Interviewer: This site mixes exposed hydrophobic side chains on strands with lysines and an arginine on nearby helices. How does a nanobody cover the greasy part while accommodating the charges? The target is a ribonuclease P protein component from a Candidatus Parcubacteria bacterium.

Target: MEKIKRLQRKDFKEVLEKGKTINTSYLVLKYLKQNLPYFRLGILISKKVSKKATERNKIKRRIREIVRLNLPETSQKMDMVFIVIPGIKNEFSILKEKVLRIFEKLKNAE

Starting nanobody: DVQLVESGGGSVQAGGSLRLSCAASGKTFGIHAMGWFRQAPGKEREGVAAGYVYGGVTYYADSVKGRFTVSLDNAENTVYLQMNSLKPEDTALYYCAAAGWDFDGDDPNKEISYWGQGTQVTVSS

Co-folded model of the target and the binder:
Amino acid sequence: MEKIKRLQRKDFKEVLEKGKTINTSYLVLKYLKQNLPYFRLGILISKKVSKKATERNKIKRRIREIVRLNLPETSQKMDMVFIVIPGIKNEFSILKEKVLRIFEKLKNAE
Amino acid sequence: DVQLVESGGGSVQAGGSLRLSCAASGKTFGIHAMGWFRQAPGKEREGVAAGYVYGGVTYYADSVKGRFTVSLDNAENTVYLQMNSLKPEDTALYYCAAAGWDFDGDDPNKEISYWGQGTQVTVSS
């Protein structure tokens, strides 16, 4: 069974309204614990980050790959919404550093 | 489906202060930025100051840096603009604006903007 799936558009509202927040510079996680056997991942990115849809999609793809390969070991699975803020650099190593820092904070908050 | 209501405008002498407020109501969970624009008679609307809901990022027009402070109260879905050391050239209709994601469409990343009706600020020399 897949350890992570895409968050459906209808489920973004609950995570944004009820979820807890973890911040880094220009990358933010909203998350909500769920009784599912897998994580669900959504990514929100403004056109202010880049006017080019291809670049926004590349950032999303990179974040998805980093998350898939580095999922935290937690007692309960979660819905996760990453929010990309203008000013972020579209470099794989920078994105990875921010995601991993978020996951470290997530484990410490458990 | 988001409504923005401004308050706090008025008349003041040069050097004075005013504080604008703007409260958002409705489907506010998708808002990721709130801020202020202004338009003087015969001029184009210009951005004044904005704050992002996440990340603590703020922006200011060069003409207001050091005099104006934007702040957000996320619990109240309210943005404020503290205007100090006001000048006659700050006279304008000030509009609250918000940007958010529109989750009613097929793409959760689709964005939408909301605008208030404006509040007048008049600064006398």
């Amino acid at each position: 069974m897949e350890k992570i799936k895409r968050l459906q558009r209808k489920d973004f509202k609950e995570v944004l309204e009820k979820g807890k927040t973890i911040n880094t510079s220009y990358l933010v996680l909203k998350y909500l614990k769920q009784n599912l056997p897998y994580f669900r991942l959504g990514i929100l990115i403004s056109k202010k980050v880049s006017k080019k849809a291809t670049e926004r999609n590349k950032i999303k793809r990179r974040i998805r790959e980093i998350v898939r390969l580095n999922l935290p070991e937690t007692s309960q699975k979660m819905d996760m919404v990453f929010i990309v803020i203008p000013g972020i650099k579209n470099e794989f190593s920078i994105l990875k550093e921010k995601v991993l820092r978020i996951f470290e904070k997530l484990k410490n908050a458990e | 489906d988001v409504q923005l209501v401004e308050s706090g405008g008025g008349s003041v002498q040069a050097g004075g202060s005013l504080r604008l407020s703007c409260a958002a109501s409705g489907k506010t969970f998708g808002i990721h930025a709130m801020g202020w624009f202004r338009q003087a008679p015969g001029k184009e609307r210009e951005g004044v100051a904005a704050g992002y809901v996440y990340g603590g990022v703020t922006y200011y027009a060069d003409s207001v840096k050091g005099r104006f402070t934007v702040s957000l109260d996320n619990a109240e879905n309210t943005v404020y603009l503290q205007m100090n050391s006001l000048k006659p050239e700050d006279t304008a209709l000030y509009y609250c604006a918000a940007a958010g994601w529109d989750f009613d469409g097929d793409d959760p990343n689709k964005e939408i903007s909301y605008w208030g009706q404006g509040t007048q600020v008049t600064v006398s020399s």

Designer: We can follow that through successive edits, comparing each with the working design, the best so far. Structures and effects on binding all come from computation, not measurement. Numbering runs sequentially along each chain, without an antibody scheme.

Interviewer: Take G105S in the binder's CDR3, where glycine only grazes the target's R9.

Designer: It is expected to help, and joins the working design. The backbone of S105 now hydrogen-bonds to R9, so serine may favor a loop shape that presents the main chain to the arginine.

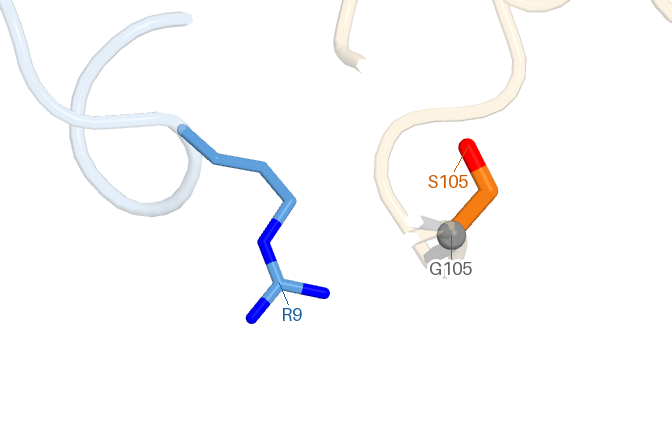
G105S beside target R9, with the old side chain gray, the new one orange and target residues blue. Here and below, any dashes link polar atoms that lie close in one sampled model; a bond that most other predictions lack is treated as absent in the text.

Interviewer: What about F29S/Y52W/N109G? In CDR1, F29 lies against the target's K13, L16 and E17. In CDR2, Y52 meets target K48 and P86. In CDR3, N109 touches target L44 and hydrogen-bonds to the backbone of I43 and I45.

Designer: Predicted binding is weaker, so these are dropped. S29 keeps only E17, with a hydrogen bond, W52 adds target S46 and I85, and G109 loses the backbone bonds. That loss is a plausible cause, though the edits aren't separated.

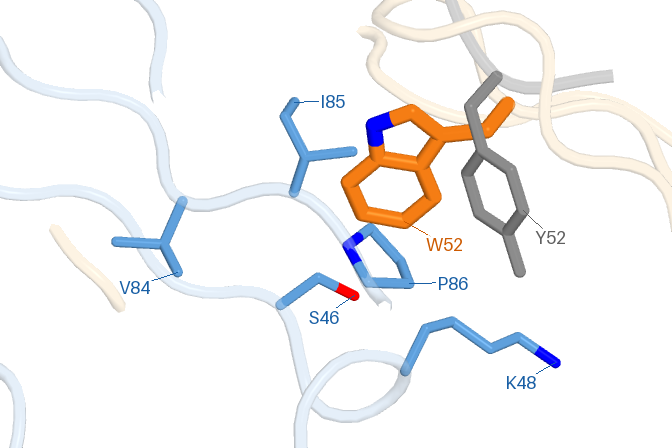
Y52W with target S46, K48, V84, I85 and P86.

Interviewer: And W101Y? This CDR3 tryptophan rests on the target's L44 and I83.

Designer: The modelled interface deteriorates sharply. Tyrosine keeps L44 and hydrogen-bonds to the target's S46 backbone, but leaves I83, while binder Y54 loses target I85. New polar contacts apparently cannot replace the broad indole's hydrophobic coverage.

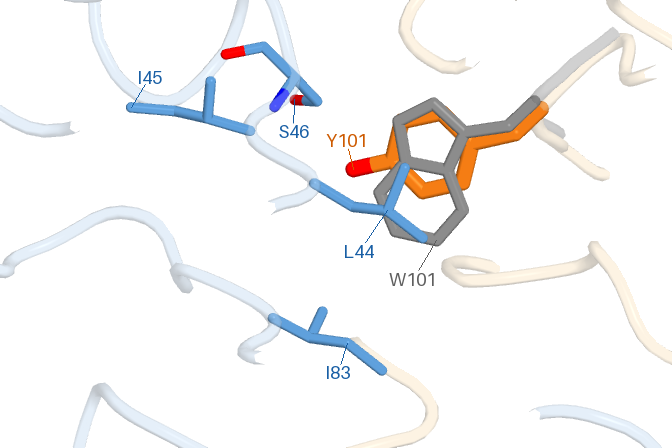
W101Y with target L44, I45, S46 and I83.

Interviewer: How does W101F fare, starting from the same contacts?

Designer: It is expected to hurt, though less. Phenylalanine touches target L44, I45 and S46, but the I83 and I85 contacts again disappear. Both smaller rings seem to cover this patch less well, so W101 stays.

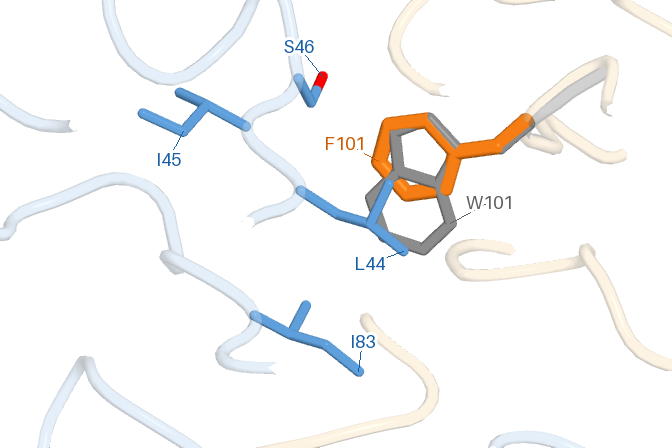
W101F with target L44, I45, S46 and I83.

Interviewer: Consider F29S/Y52H/A99K. F29 and Y52 have the contacts described earlier, and A99 in CDR3 has no lasting partner.

Designer: Predicted binding is essentially unchanged, and the working design stays. S29 touches only target E17, H52 meets I85 and P86, and K99 finds no partner either. So a ring at binder position 29 is dispensable in this combination.

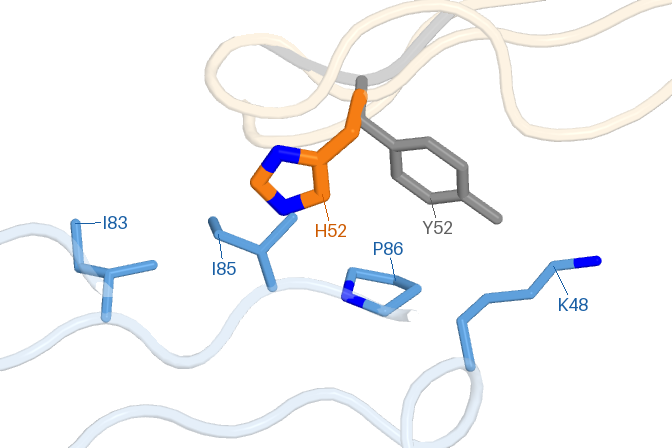
Y52H with target K48, I83, I85 and P86.

Interviewer: Next is N109L alone, replacing the amide that bonds to the target's I43 and I45 backbone beside L44.

Designer: Predicted binding is greatly reduced, so N109 stays. Leucine still touches L44 but cannot make those bonds. Exposed main chain probably needs a polar partner even in greasy surroundings, which fits the earlier glycine result.

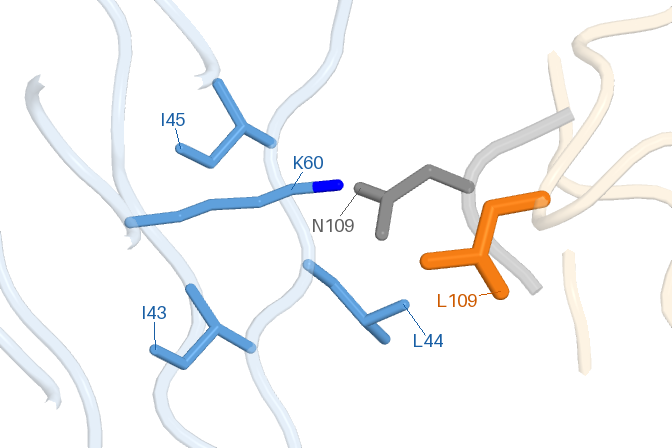
N109L with target I43, L44, I45 and K60.

Interviewer: What of D106F? This CDR3 aspartate forms a salt bridge with target R9.

Designer: The modelled interface deteriorates, and D106 is retained. The ring lies against R9, but that seems a poor exchange for pairing opposite charges.

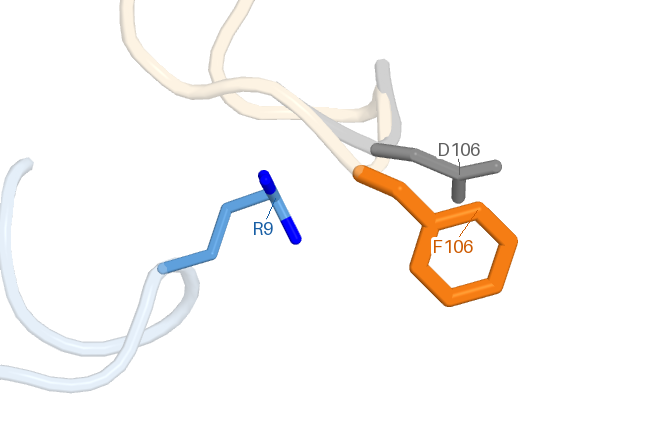
D106F beside target R9.

Interviewer: Then P108G, also in CDR3, where proline sits against target F12?

Designer: Predicted binding is weaker, so proline stays. Glycine loses F12 and merely brushes target R9 and L44. Binder F29 and Y54 also shed contacts, suggesting that proline steadies the pose as well as supplying nonpolar surface.

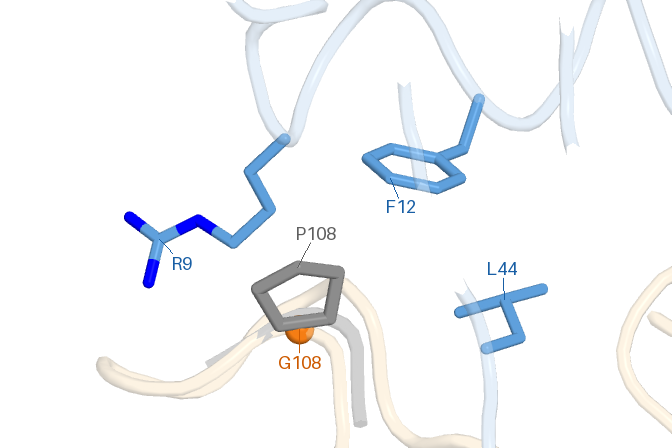
P108G with target R9, F12 and L44.

Interviewer: How about F29Y/A33D/D104G? F29 covers target K13, L16 and E17, A33 in CDR1 has no steady partner, and D104 in CDR3 skims target R9.

Designer: The modelled interface improves, and all three enter the working design. Y29 keeps the same neighbors, G104 still skims R9, and D33 forms a salt bridge with target K48. Binder W101 gains target I45, while Y52 leaves K48. The new charge pair is an appealing explanation, but no design isolates it.

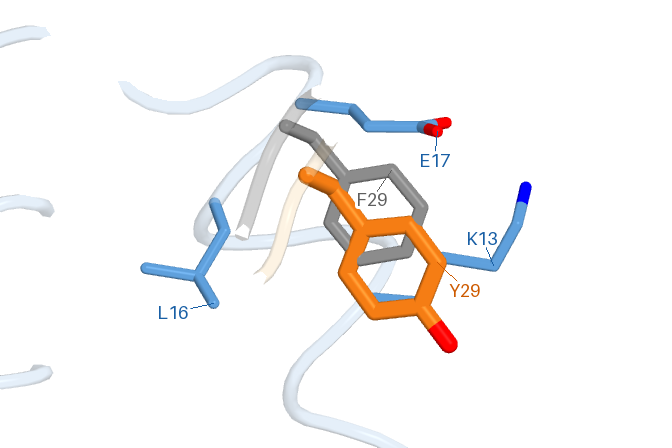
F29Y with target K13, L16 and E17.

Interviewer: From there, Y29S/H32Y/Y52F? Y29 spans that helix patch, H32 in CDR1 touches target S46, and Y52 now hydrogen-bonds to S46 while contacting I85 and P86.

Designer: The combination is expected to hurt and is set aside. S29 retains only E17, with a hydrogen bond, and Y32 still meets S46. F52 keeps the hydrophobic contacts but has no hydroxyl for S46. Either that or reduced helix coverage could contribute.

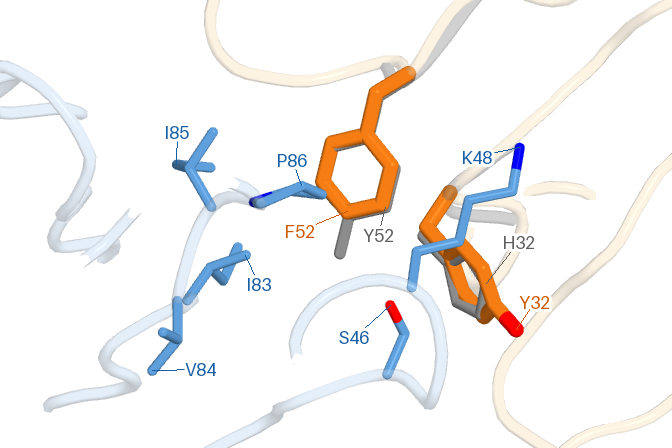
Y52F and H32Y with target S46, K48, I83, V84, I85 and P86.

Interviewer: And Y52W/V57I/A99Y? Y52 has those same partners, V57 in CDR2 lightly touches target I85 and P86, and A99 has no stable contact.

Designer: Predicted binding is about the same, so nothing carries forward. W52 meets target K48 and P86, I57 rests on Y26 and I85, and Y99 reaches K48. Added contact may offset Y52's lost hydrogen bond, but the extra bulk brings no net gain.

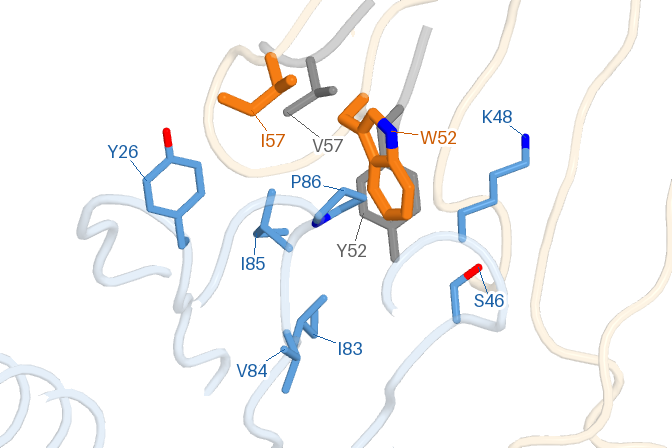
Y52W and V57I with target Y26, S46, K48, I83, V84, I85 and P86.

Interviewer: What does G55A do? That CDR2 glycine just brushes target I85.

Designer: Predicted binding is reduced, and G55 remains. Alanine contacts I85, but neighboring Y54 loses target V28. The loop may need glycine's backbone freedom.

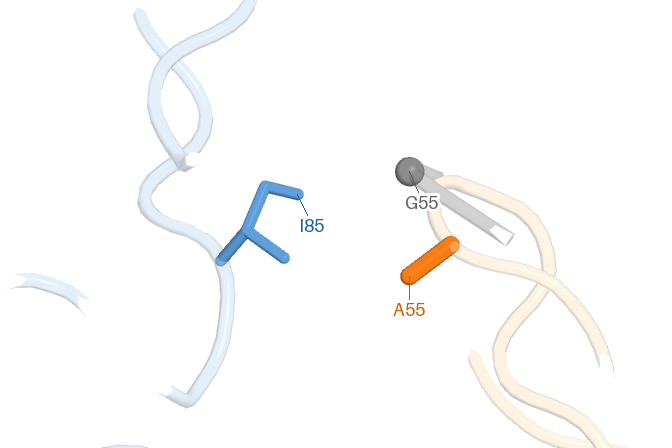
G55A beside target I85.

Interviewer: Take Y29S/Y54V/F103S. Y29 lies along the target helix, Y54 in CDR2 covers target V28, I83 and I85, and F103 in CDR3 covers target F12, L16 and L44.

Designer: Predicted binding is far weaker, and the edits are discarded. No reliable binding arrangement emerges, so I can't describe new contacts. Removing these rings together probably strips too much hydrophobic surface, though their individual shares are unknown.

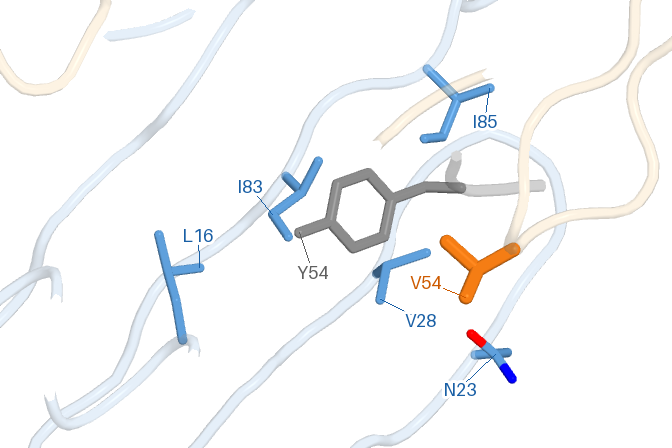
Y54V with target L16, N23, V28, I83 and I85.

Interviewer: What about Y29Q/Y59Q/D106E? Y29 touches target K13, L16 and E17, Y59 in CDR2 grazes target K48 and P86, and D106 pairs with target R9.

Designer: The modelled interface deteriorates, leaving the working design as it is. Q29 keeps only K13, Q59 has no steady partner, and E106 loses the salt bridge despite keeping the charge. Side-chain length may matter there, but the other edits cloud the verdict.

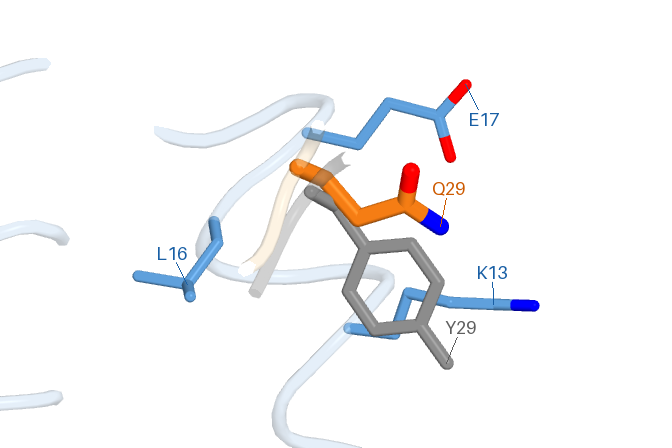
Y29Q with target K13, L16 and E17.

Interviewer: And Y54R alone, replacing the ring over target V28, I83 and I85?

Designer: It is expected to hurt badly, so Y54 stays. Arginine touches target T21 and V28, abandons both isoleucines and brings its positive charge near target K30. Lost hydrophobic cover and repulsion probably act together.

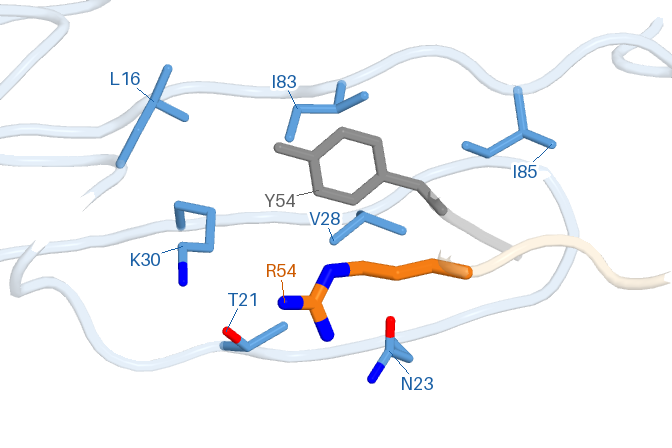
Y54R with target L16, T21, N23, V28, K30, I83 and I85.

Interviewer: How does G55L fare, at the glycine that skims target I85?

Designer: Predicted binding is weaker, although leucine reaches target N23, V28 and I85. Those contacts don't explain the result. Together with alanine, it suggests a backbone preference for glycine, which is kept.

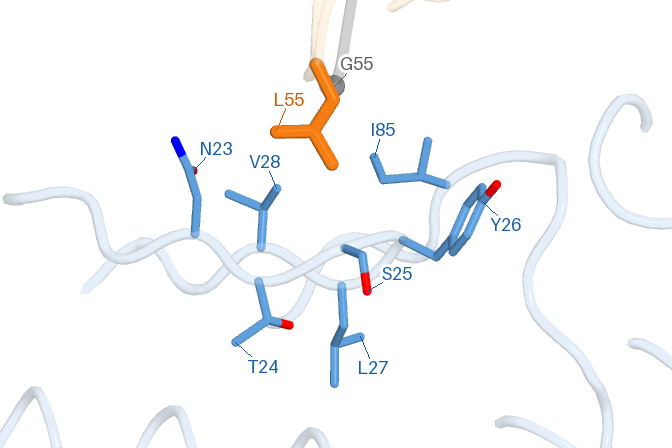
G55L with target N23, T24, S25, Y26, L27, V28 and I85.

Interviewer: What happens with E111H? This CDR3 glutamate touches target S46 and hydrogen-bonds to the K47 backbone.

Designer: The modelled interface deteriorates markedly, and E111 stays. Histidine touches both residues but loses the hydrogen bond. A carboxylate likely suits this loop better, accepting a backbone bond while complementing the nearby lysines.

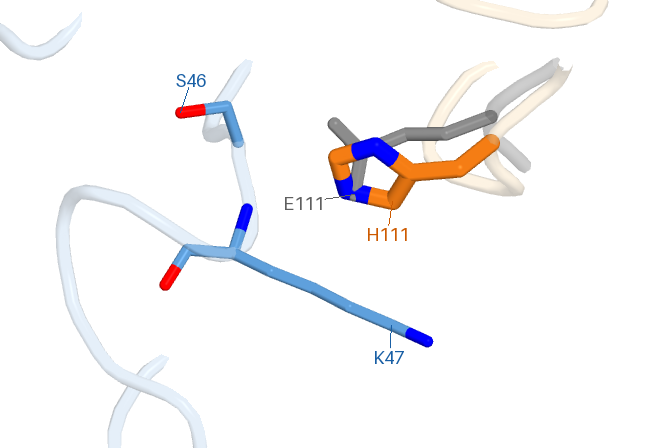
E111H with target S46 and K47.

Interviewer: Which design comes out best overall?

Designer: The one carrying G105S and F29Y/A33D/D104G. Its predicted binding is much stronger than the starting nanobody's, and its modelled interface is a confident one.

Final nanobody: DVQLVESGGGSVQAGGSLRLSCAASGKTYGIHDMGWFRQAPGKEREGVAAGYVYGGVTYYADSVKGRFTVSLDNAENTVYLQMNSLKPEDTALYYCAAAGWDFGSDDPNKEISYWGQGTQVTVSS

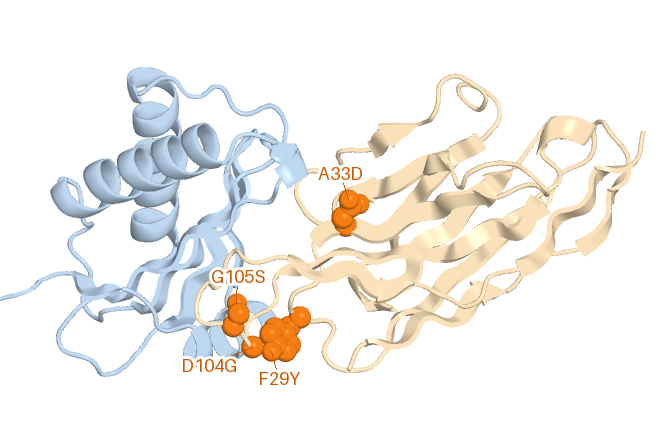
The final complex, with the target pale blue, the binder pale orange and side chains that differ from the start as orange spheres.

Interviewer: So what does this target want from a binder?

Designer: The predictions favor large aromatics on its hydrophobic surface: binder W101 over target L44 and I45, Y54 over V28, I83 and I85, and probably F103 over F12, L16 and L44. They also favor binder P108 against target F12, and glycine at binder position 55.

Around that core, they favor precisely placed polar groups. Binder N109 bonds to the target's I43 and I45 backbone, E111 to the K47 backbone, and D106 and the S105 backbone engage R9. Binder D33 pairs with target K48, though its own contribution is unproven. Binder positions 29 and 52 hold tyrosines but tolerate alternatives in some combinations.

The changes to avoid, on these predictions, are a smaller ring at 101, a positive charge at 54, a side chain at 55, and trading backbone hydrogen bonds or the R9 salt bridge for mere contact.